# Sulfopyruvate Decarboxylase Subunit Beta: Reworking a Modelled Minibinder Interface

The target is sulfopyruvate decarboxylase subunit beta from Arcanobacterium.

Target sequence: MDRKALDVCYLFTKLNTFCPSLQIVCHLGPTAFLATDIFHPGTVLPLYGSMGMVLPVGLGLALKSNSKIIAVEGDGGLLMNLGAAATVATISPRNMLCIILDNGGYRTTGGQPSAFSGTKGIPEILEASGFDYVMTATEENICDALTWGLQPGLRALVCKTIPLNYPFRDRLISPTDTISAFAERYGSNLDDS

Starting binder: SPLERRPNAVVRQAMSVLRRMARDEVAARGMEGEEARAKLDELEGRIRAIFDGDRDPNANVRR

Predicted starting complex, target first:
Amino acid sequence: MDRKALDVCYLFTKLNTFCPSLQIVCHLGPTAFLATDIFHPGTVLPLYGSMGMVLPVGLGLALKSNSKIIAVEGDGGLLMNLGAAATVATISPRNMLCIILDNGGYRTTGGQPSAFSGTKGIPEILEASGFDYVMTATEENICDALTWGLQPGLRALVCKTIPLNYPFRDRLISPTDTISAFAERYGSNLDDS
Amino acid sequence: SPLERRPNAVVRQAMSVLRRMARDEVAARGMEGEEARAKLDELEGRIRAIFDGDRDPNANVRR
Repeated sequence: MDRKALDVCYLFTKLNTFCPSLQIVCHLGPTAFLATDIFHPGTVLPLYGSMGMVLPVGLGLALKSNSKIIAVEGDGGLLMNLGAAATVATISPRNMLCIILDNGGYRTTGGQPSAFSGTKGIPEILEASGFDYVMTATEENICDALTWGLQPGLRALVCKTIPLNYPFRDRLISPTDTISAFAERYGSNLDDS
Repeated sequence: SPLERRPNAVVRQAMSVLRRMARDEVAARGMEGEEARAKLDELEGRIRAIFDGDRDPNANVRR
């Protein structure tokens, strides 16, 4: 059975159909631009200028929200702050899903490998950091993985992905506008009655 | 402490990230004086709304 690398667009499209009341934090870049095109305005909070802070911000959101918080982090960002994974695992919020986009295991060029190339994989590192619920997602199991990942309890999905080539050269995302839209959508999910 | 990650400290760290993003953009837009202060005050209110539910930070971690 050949495990296929997951297209991030396919992942986000499926996630959007599974849980339309999400709050997503991720780093600014191609992933954030794709997410803002797929998810309802105000769903995505892209982070600027602070590498490795997706999990800490996601944890802060999870501690203060009744909704599921999705933290989407790259393998490089995870490596920048492995202590964050340990902190998340120690606190273990019931409403947080960590999605790790792992494209280091699919790079075969002469380019710079990720720190996880030729070493223990990301699932093993998350487990060693204290995560009790870790699953690998690919194109073939993505629906089952998302059903599992959205259950209660702190969970991580390690998604083996192809590198995202999403056009964004002339696009701007304003940090203050995204903070405002995120704040407005978060509060606007209240009962209209 | 650096060896203890209390839920309140985690929330403060998350808010600090957003506050820095807000300050950096206001500065990058060249806003100054009362305009900058008013914008940052507005954004502070929004950041607090994101993190300031009615909520004991431990409510989502109780066993």

All structures here are models, and every statement about binding rests on a computed interface score, not a measurement.

## The helical face and the binder's N-terminus

Step 1 makes four changes to the starting design: L18K, L43A, F51Y and R63K. Predicted binding is sharply reduced, and the start remains the current lead. In that design, Leu18 on helix 1 rests against target Leu45, while helix 2 places Leu43 on Thr176 and Phe51 on Gly60 and Leu61. Arg63, at the chain's end, only grazes Arg94. The variant has no reliable modelled pose, so its new contacts can't be read. Lysine's charge probably suits the greasy surface at Leu45 poorly, but the four changes are not separated.

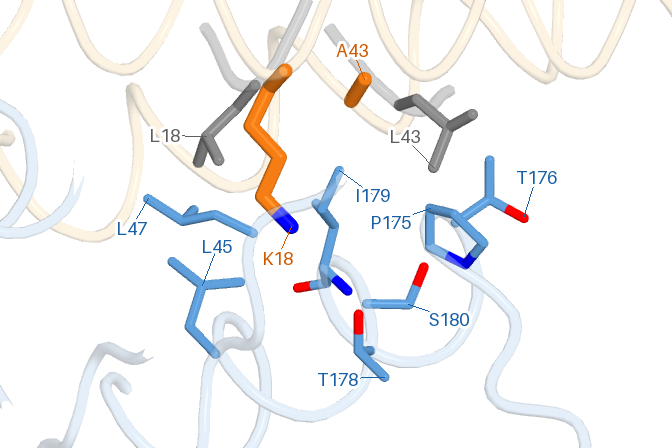
L18K and L43A, with the variant laid onto the earlier design's pose; the old side chains are gray, the new ones orange, and target residues Leu45, Leu47, Pro175, Thr176, Thr178, Ile179 and Ser180 blue. Here and below, any dashes link polar atoms that lie close in one sampled model; only those that persist from model to model count as bonds in the text.

Step 2 tests R6L and P7A, near the start of helix 1. Predicted binding is improved, and this variant becomes the current lead. Arg6 has no steady contact with the target, whereas Leu6 sits against Thr87 and Ile91. Ala7 makes a firmer contact with Leu63 than Pro7 does. Nearby, binder Leu3 now reaches Ile91 and Arg62 reaches Ser92, though Arg46 loses its hydrogen bond to Ser180. A greasy side chain in place of a charged one probably suits Ile91 better, but the pair is tested only together.

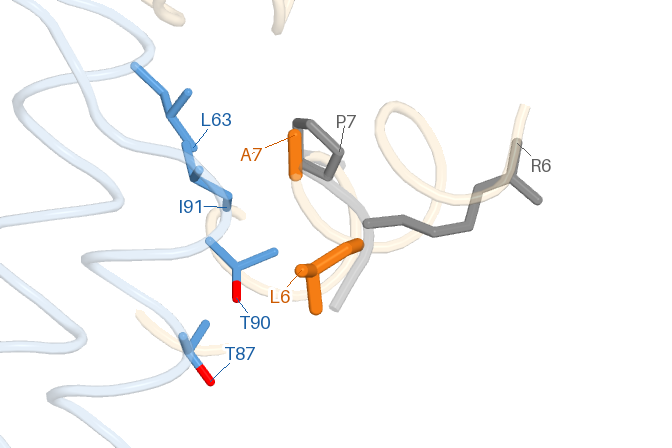
R6L and P7A beside target residues Leu63, Thr87, Thr90 and Ile91.

Step 3 applies E25N on helix 1 and L43I on helix 2. Predicted binding is essentially unchanged, and the current lead stays. Asn25 keeps Glu25's hydrogen bonds to Ser174 and Thr176, including one to the backbone of Thr176, but gives up its packing against Ser174. Ile43 still covers Thr176 and adds Ile179. Elsewhere, binder Arg29 moves its hydrogen bond from Ser174 to Thr176, and Arg62 loses its packing on Ser92 and its salt bridge with Asp132. Asparagine is polar like glutamate, which may be why the substitution is tolerated.

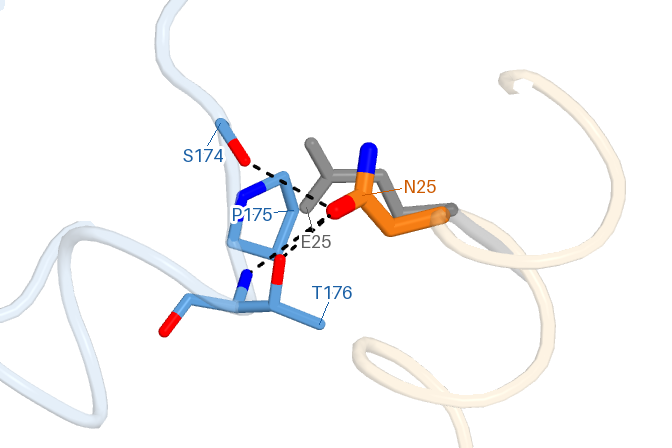
E25N beside target residues Ser174, Pro175 and Thr176.

## Helix 1 and the C-terminal loop

Step 4 combines V10M, V11R, G53N and N60S. The modelled interaction gets weaker, so the lead is kept. On helix 1, Met10 holds Leu59 and gains Pro56 and Thr87, but loses the Leu63 contact that Val10 has. Arg11 still lies along Lys64, losing Val11's contact with Leu63. In the loops, Asn53 touches Leu190, while Ser60 has no steady partner: Asn60's hydrogen bonds to the backbones of Ala62 and Ser65, its backbone pairing with Arg94 and its packing on Asn95 all go. Two positive charges meeting at Arg11 and Lys64 may contribute to the loss.

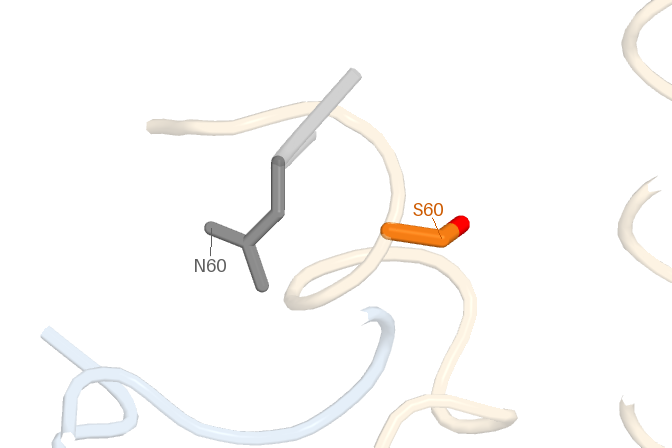
N60S, with the old binder laid onto the new pose; no target residue is close enough to be drawn.

Step 5 brings together A7V, L43T, R46W and N60Y. Predicted binding holds level, and the lead does not change. Val7 keeps Ala7's contact with Leu63. On helix 2, Thr43 touches Ile179 as well as Thr176, and Trp46 retains Arg46's contacts with Ser180 and Ala183 while adding Glu184. Tyr60 loses all of Asn60's hydrogen bonds but lies against Arg94 and Asn95. Leu3 loses Ile91, Leu6 loses Thr87 and Arg29 loses its hydrogen bond to Ser174. The gains and losses appear to offset one another.

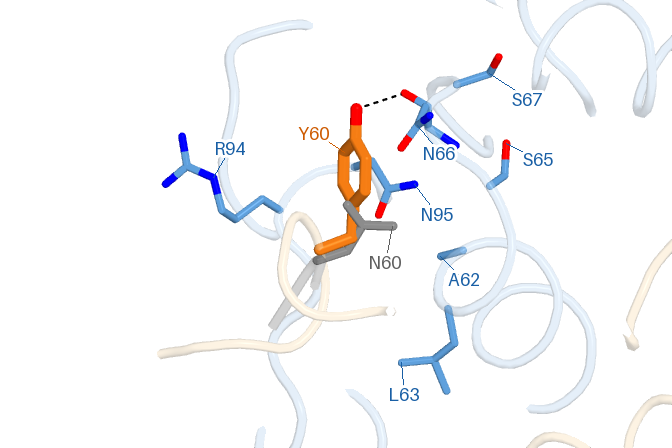
N60Y beside target residues Ala62, Leu63, Ser65, Asn66, Ser67, Arg94 and Asn95.

Step 6 pairs L6Y with L18Q, both on helix 1. Predicted binding is sharply reduced, leaving the lead in place. Tyr6 keeps Thr87 but loses Ile91. Gln18 leaves Leu45 for Leu47 and Tyr48, and its side chain hydrogen-bonds to the backbones of Pro46 and Tyr48. The whole binder shifts: Ala7 and Val10 both come off Leu63, and Val10 also loses Leu59. The new hydrogen bonds probably don't repay the lost greasy contacts, though the two changes can't be told apart.

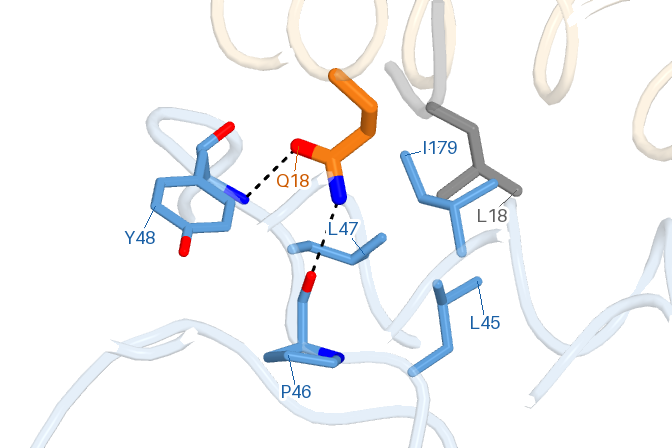
L18Q, with the old binder laid onto the new pose, beside target residues Leu45, Pro46, Leu47, Tyr48 and Ile179.

Step 7 introduces L6I, E25K, R46L and I47K. The modelled interaction gets far weaker, and the lead carries on as before. Leu6 touches Thr87 and Ile91, Glu25 hydrogen-bonds to Ser174 and Thr176, Arg46 lies on Ser180 and Ala183, and Ile47 just grazes Ile179. With no dependable pose for the variant, what replaces these contacts is unknown. The lysines put positive charge where the binder had a negative side chain and a greasy one, a plausible part of the problem.

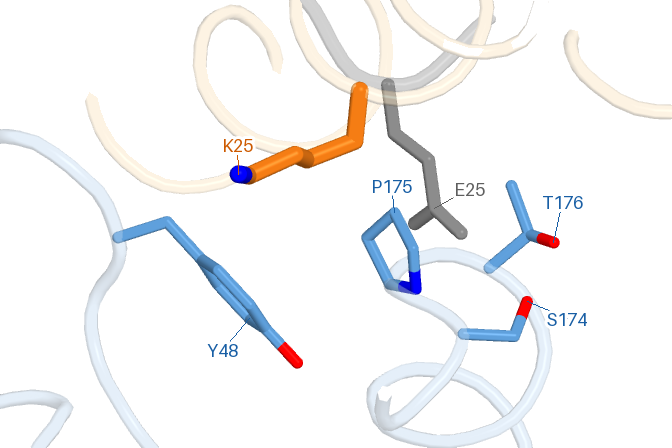
E25K beside target residues Tyr48, Ser174, Pro175 and Thr176.

## Around Gly60, Leu61 and Lys64

Step 8 makes F51N, at the end of helix 2, and D54S, in the loop that follows. Predicted binding is reduced, and the lead stands. Phe51 covers Gly60, Leu61 and Lys64, while Asn51 is left with only a backbone hydrogen bond to Lys64. Asp54 has no steady contact, and Ser54 merely grazes Leu190. Ala14 gains Gly60, but Ala7 loses Leu63, Val17 loses Met53 and Arg62 loses its salt bridge with Asp132. A small polar side chain is probably a poor substitute for the greasy ring.

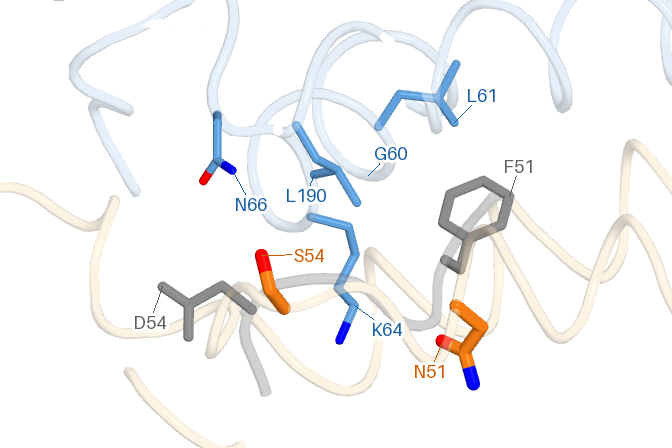
F51N and D54S beside target residues Gly60, Leu61, Lys64, Asn66 and Leu190.

Step 9 combines A14T, R46Q, P57Y and N58D. The modelled interaction weakens, so nothing is carried forward. Yet Thr14 keeps Val57, adds Gly60 and hydrogen-bonds to the backbone of Pro56. Gln46 holds Ser180 and Ala183 and gains a hydrogen bond to Ser180. Tyr57 sits more firmly on Leu63 than Pro57 does, and position 58 has no steady contact before or after. Leu3 gains Thr90, while Val17 loses Met53. These contacts don't explain the weaker prediction.

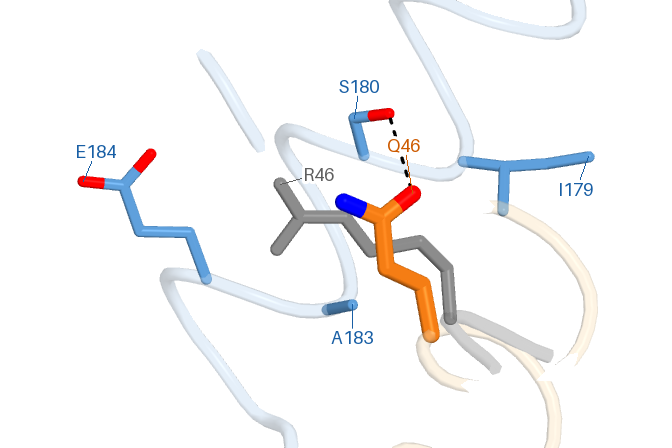
R46Q beside target residues Ile179, Ser180, Ala183 and Glu184.

Step 10 alters the C-terminal loop with P57V and A59S. Predicted binding is about the same, and the lead is retained. Val57 makes only light contact with Leu63 and Lys64, much as Pro57 does with Leu63. Ser59 loses the backbone hydrogen bond that Ala59 makes to Arg94, and Arg62 loses its packing on Ser92 and its salt bridge with Asp132. The prediction seems not to depend heavily on these loop contacts.

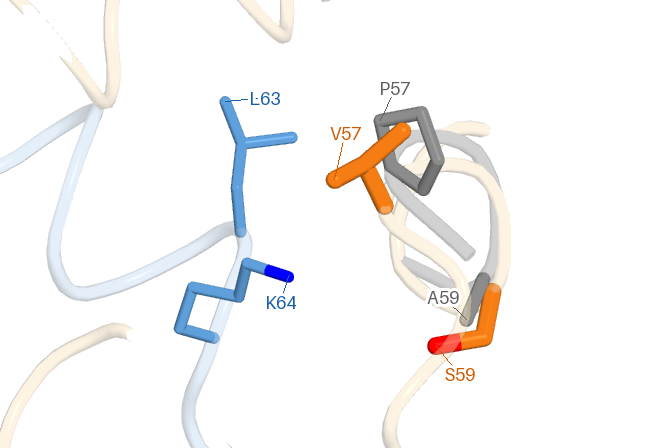
P57V and A59S beside target residues Leu63 and Lys64.

Step 11 joins M21E, F51V, V61W and R62E. Predicted binding is reduced, and the lead remains. Glu21 keeps Met21's contacts with Leu47 and Tyr48 and adds a hydrogen bond to Tyr48's backbone, but loses Pro175. Val51 makes only light contact with Gly60, Leu61 and Lys64. Trp61 loses Ile91 and the backbone hydrogen bond to Arg94; Glu62 loses the contacts with Ser92 and the salt bridge with Asp132. Valine is smaller than phenylalanine, which may explain the looser fit at position 51, but any of the four changes could matter.

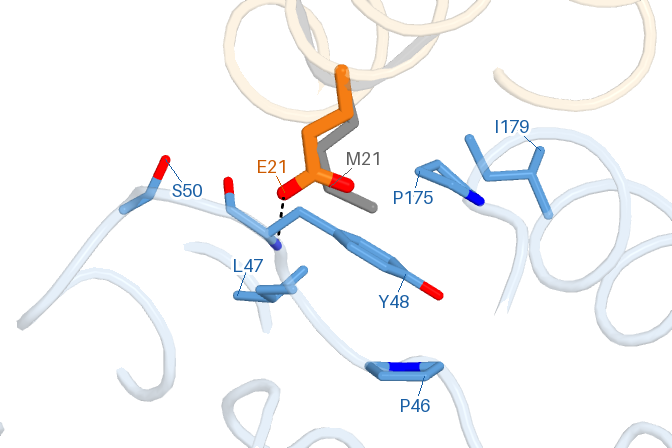
M21E beside target residues Pro46, Leu47, Tyr48, Ser50, Pro175 and Ile179.

Step 12 tries Q13E, R29D, F51L and V61L. The modelled interaction gets weaker, and the lead is untouched. Glu13 still meets Met53, and Leu51 still covers Gly60 and Leu61, though not Lys64. Leu61 keeps Ile91 but loses its backbone hydrogen bond to Arg94. Asp29 makes no steady contact, so Arg29's hydrogen bond to Ser174 disappears, and Glu25 loses a hydrogen bond to Thr176. Aspartate is shorter than arginine and opposite in charge, a likely reason for the lost contact at position 29.

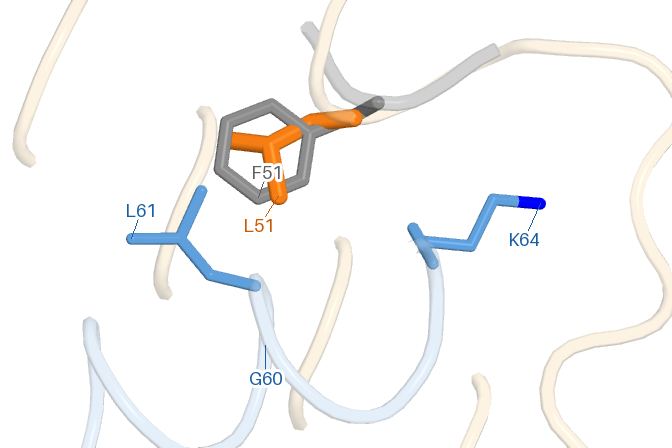
F51L beside target residues Gly60, Leu61 and Lys64.

## Helix 2 and both chain ends

Step 13 introduces L3Y, V11I, A22V and N60K. Predicted binding is unchanged within the resolution of the ranking, and the lead stays. Tyr3 touches Thr90 and Ile91 only lightly, whereas Leu3 rests firmly on Ile91. Ile11 preserves Val11's contacts with Leu63 and Lys64, and Val22 settles on Thr176. Lys60 loses Asn60's hydrogen bonds and just grazes Asn66. Leu18 gains Ile179, but Val61 loses Ile91 and Arg62 loses Ser92. Isoleucine is greasy like valine, which probably makes V11I a mild change.

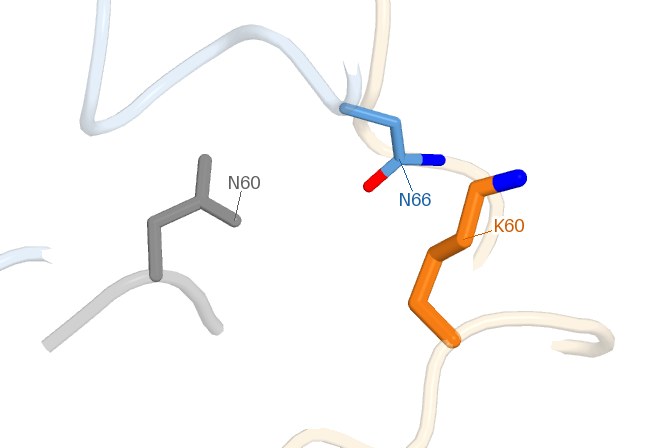
N60K, with the old binder laid onto the new pose, beside target residue Asn66.

Step 14 combines L43M, F51L, G53N and N58L. Predicted binding is improved, and this variant becomes the current lead. On helix 2, Met43 adds Ile179 to Leu43's contact with Thr176, and Leu51 retains all of Phe51's partners: Gly60, Leu61 and Lys64. In the loop, Asn53 forms a backbone hydrogen bond to Lys64, another from its side chain to Lys64's backbone, and a contact with Ser188. Leu58, like Asn58, has no steady contact. Leu18 gains Ile179 and Lys39 gains Thr176, while Ala7 loses Leu63. Asparagine's polar side chain, absent in glycine, may help, but the changes are not isolated.

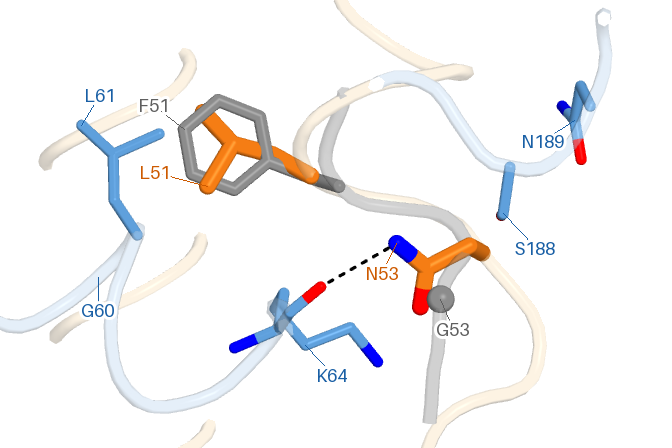
F51L and G53N beside target residues Gly60, Leu61, Lys64, Ser188 and Asn189.

Step 15 makes Q13I, R46H, I50D and R63E. Predicted binding drops sharply, and the lead from step 14 is kept. Ile13 touches Met53 only lightly. His46 stays near Ala183 and Glu184 but loses Ser180 and Arg46's salt bridge with Glu184. Asp50 loses Ile50's contacts with Phe182 and Ala183; position 63 has no steady contact either way. Val10 also loses Leu63, Leu18 loses Ile179 and Met21 loses Pro175. A charged aspartate is probably unwelcome beside Phe182, though the other changes may share the blame.

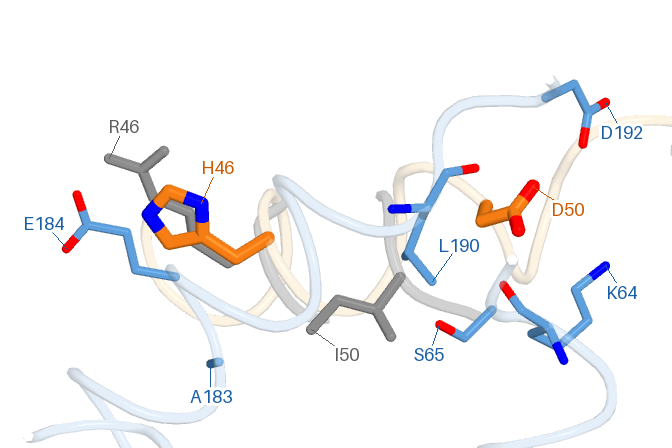
R46H and I50D, with the old binder laid onto the new pose, beside target residues Lys64, Ser65, Ala183, Glu184, Leu190 and Asp192.

Step 16 brings in L3F, E25T, R55L and N60Y. The modelled interaction is weaker, and the lead holds. Phe3 keeps Ile91. Thr25 still touches Pro175 and Thr176, but all of Glu25's hydrogen bonds vanish. Leu55 loses the hydrogen bond to Asn66 while keeping its backbone hydrogen bond to Lys64. Tyr60 swaps Asn60's hydrogen bonds to the backbones of Ala62 and Ser65 for new ones to Asn66. Leu6 loses Thr87 and Leu18 loses Ile179. Threonine's smaller side chain may not replace glutamate's hydrogen bonding.

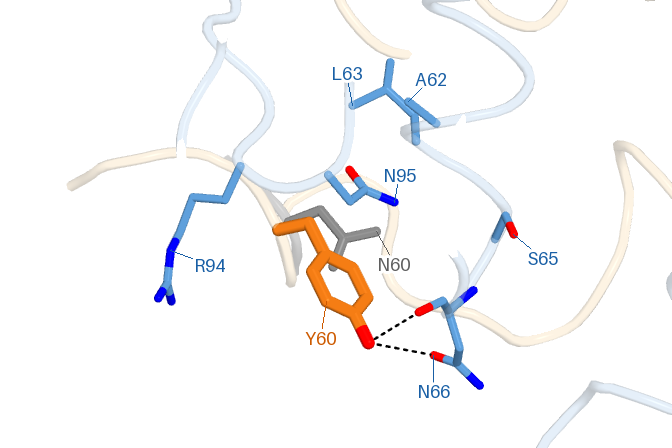
N60Y beside target residues Ala62, Leu63, Ser65, Asn66, Arg94 and Asn95.

Step 17 tests Q13L, D24E, R55H and P57I. Predicted binding is unchanged, and the lead is not replaced. Leu13 keeps Gln13's contact with Met53, and position 24 has no steady contact before or after. His55 retains the backbone hydrogen bond to Lys64 and the packing on Lys64 and Ser65, but loses Asn66. Ile57 rests more firmly on Leu63 than Pro57 does, and Ala7 regains that same residue. The greasy contacts gained at Leu63 may offset the loss at Asn66.

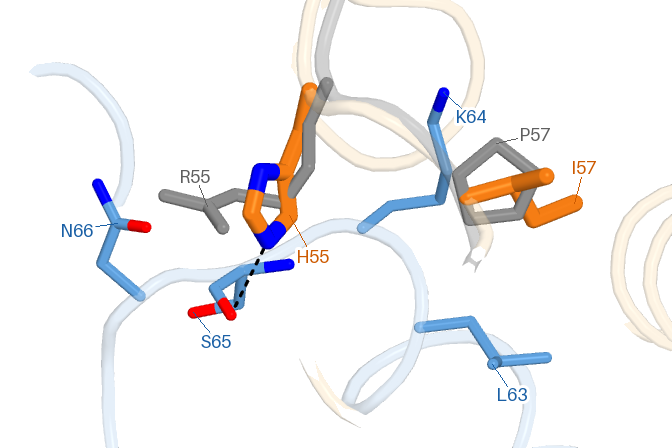
R55H and P57I beside target residues Leu63, Lys64, Ser65 and Asn66.

## The assembled interface

The best design overall is the lead from step 14, carrying R6L, P7A, L43M, F51L, G53N and N58L. Its predicted binding is far stronger than the starting design's.

Final binder: SPLERLANAVVRQAMSVLRRMARDEVAARGMEGEEARAKLDEMEGRIRAILDNDRDPLANVRR

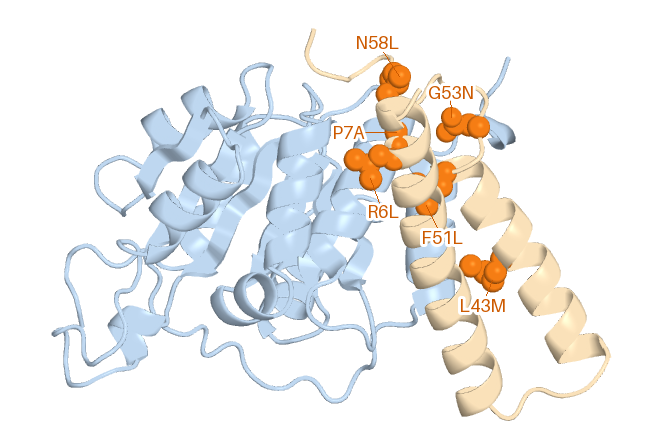
The whole final complex, with the target pale blue, the binder pale orange, and the side chains that differ from the start shown as orange spheres.

## What this target wants from a binder

The predictions favor a greasy helix 1. Leu6 suits Thr87 and Ile91, Val10 and Val11 cover Leu59 and Leu63, and Leu18 meets Leu45 and Ile179. Both polar replacements at position 18 fall in sharply weakened variants, and arginine at position 11, beside Lys64, appears in a weakened one. Position 25 seems to need a side chain that keeps the hydrogen bonds to Ser174 and Thr176: asparagine does so without loss, while threonine and lysine appear only in weaker variants.

On helix 2, position 43 accepts isoleucine, threonine or methionine against Thr176 and Ile179. Ile50 belongs beside Phe182 and Ala183, where a charge is best avoided. Position 51 favors a large greasy side chain over Gly60 and Leu61. Leucine there has a mixed history, in one weaker and one stronger variant, as does Asn53 near Lys64.

The C-terminal loop looks more forgiving. Tyrosine and lysine at position 60 can each appear without a predicted loss, despite broken hydrogen bonds. Since most changes were tested in groups, these are preferences to test one at a time, not settled rules.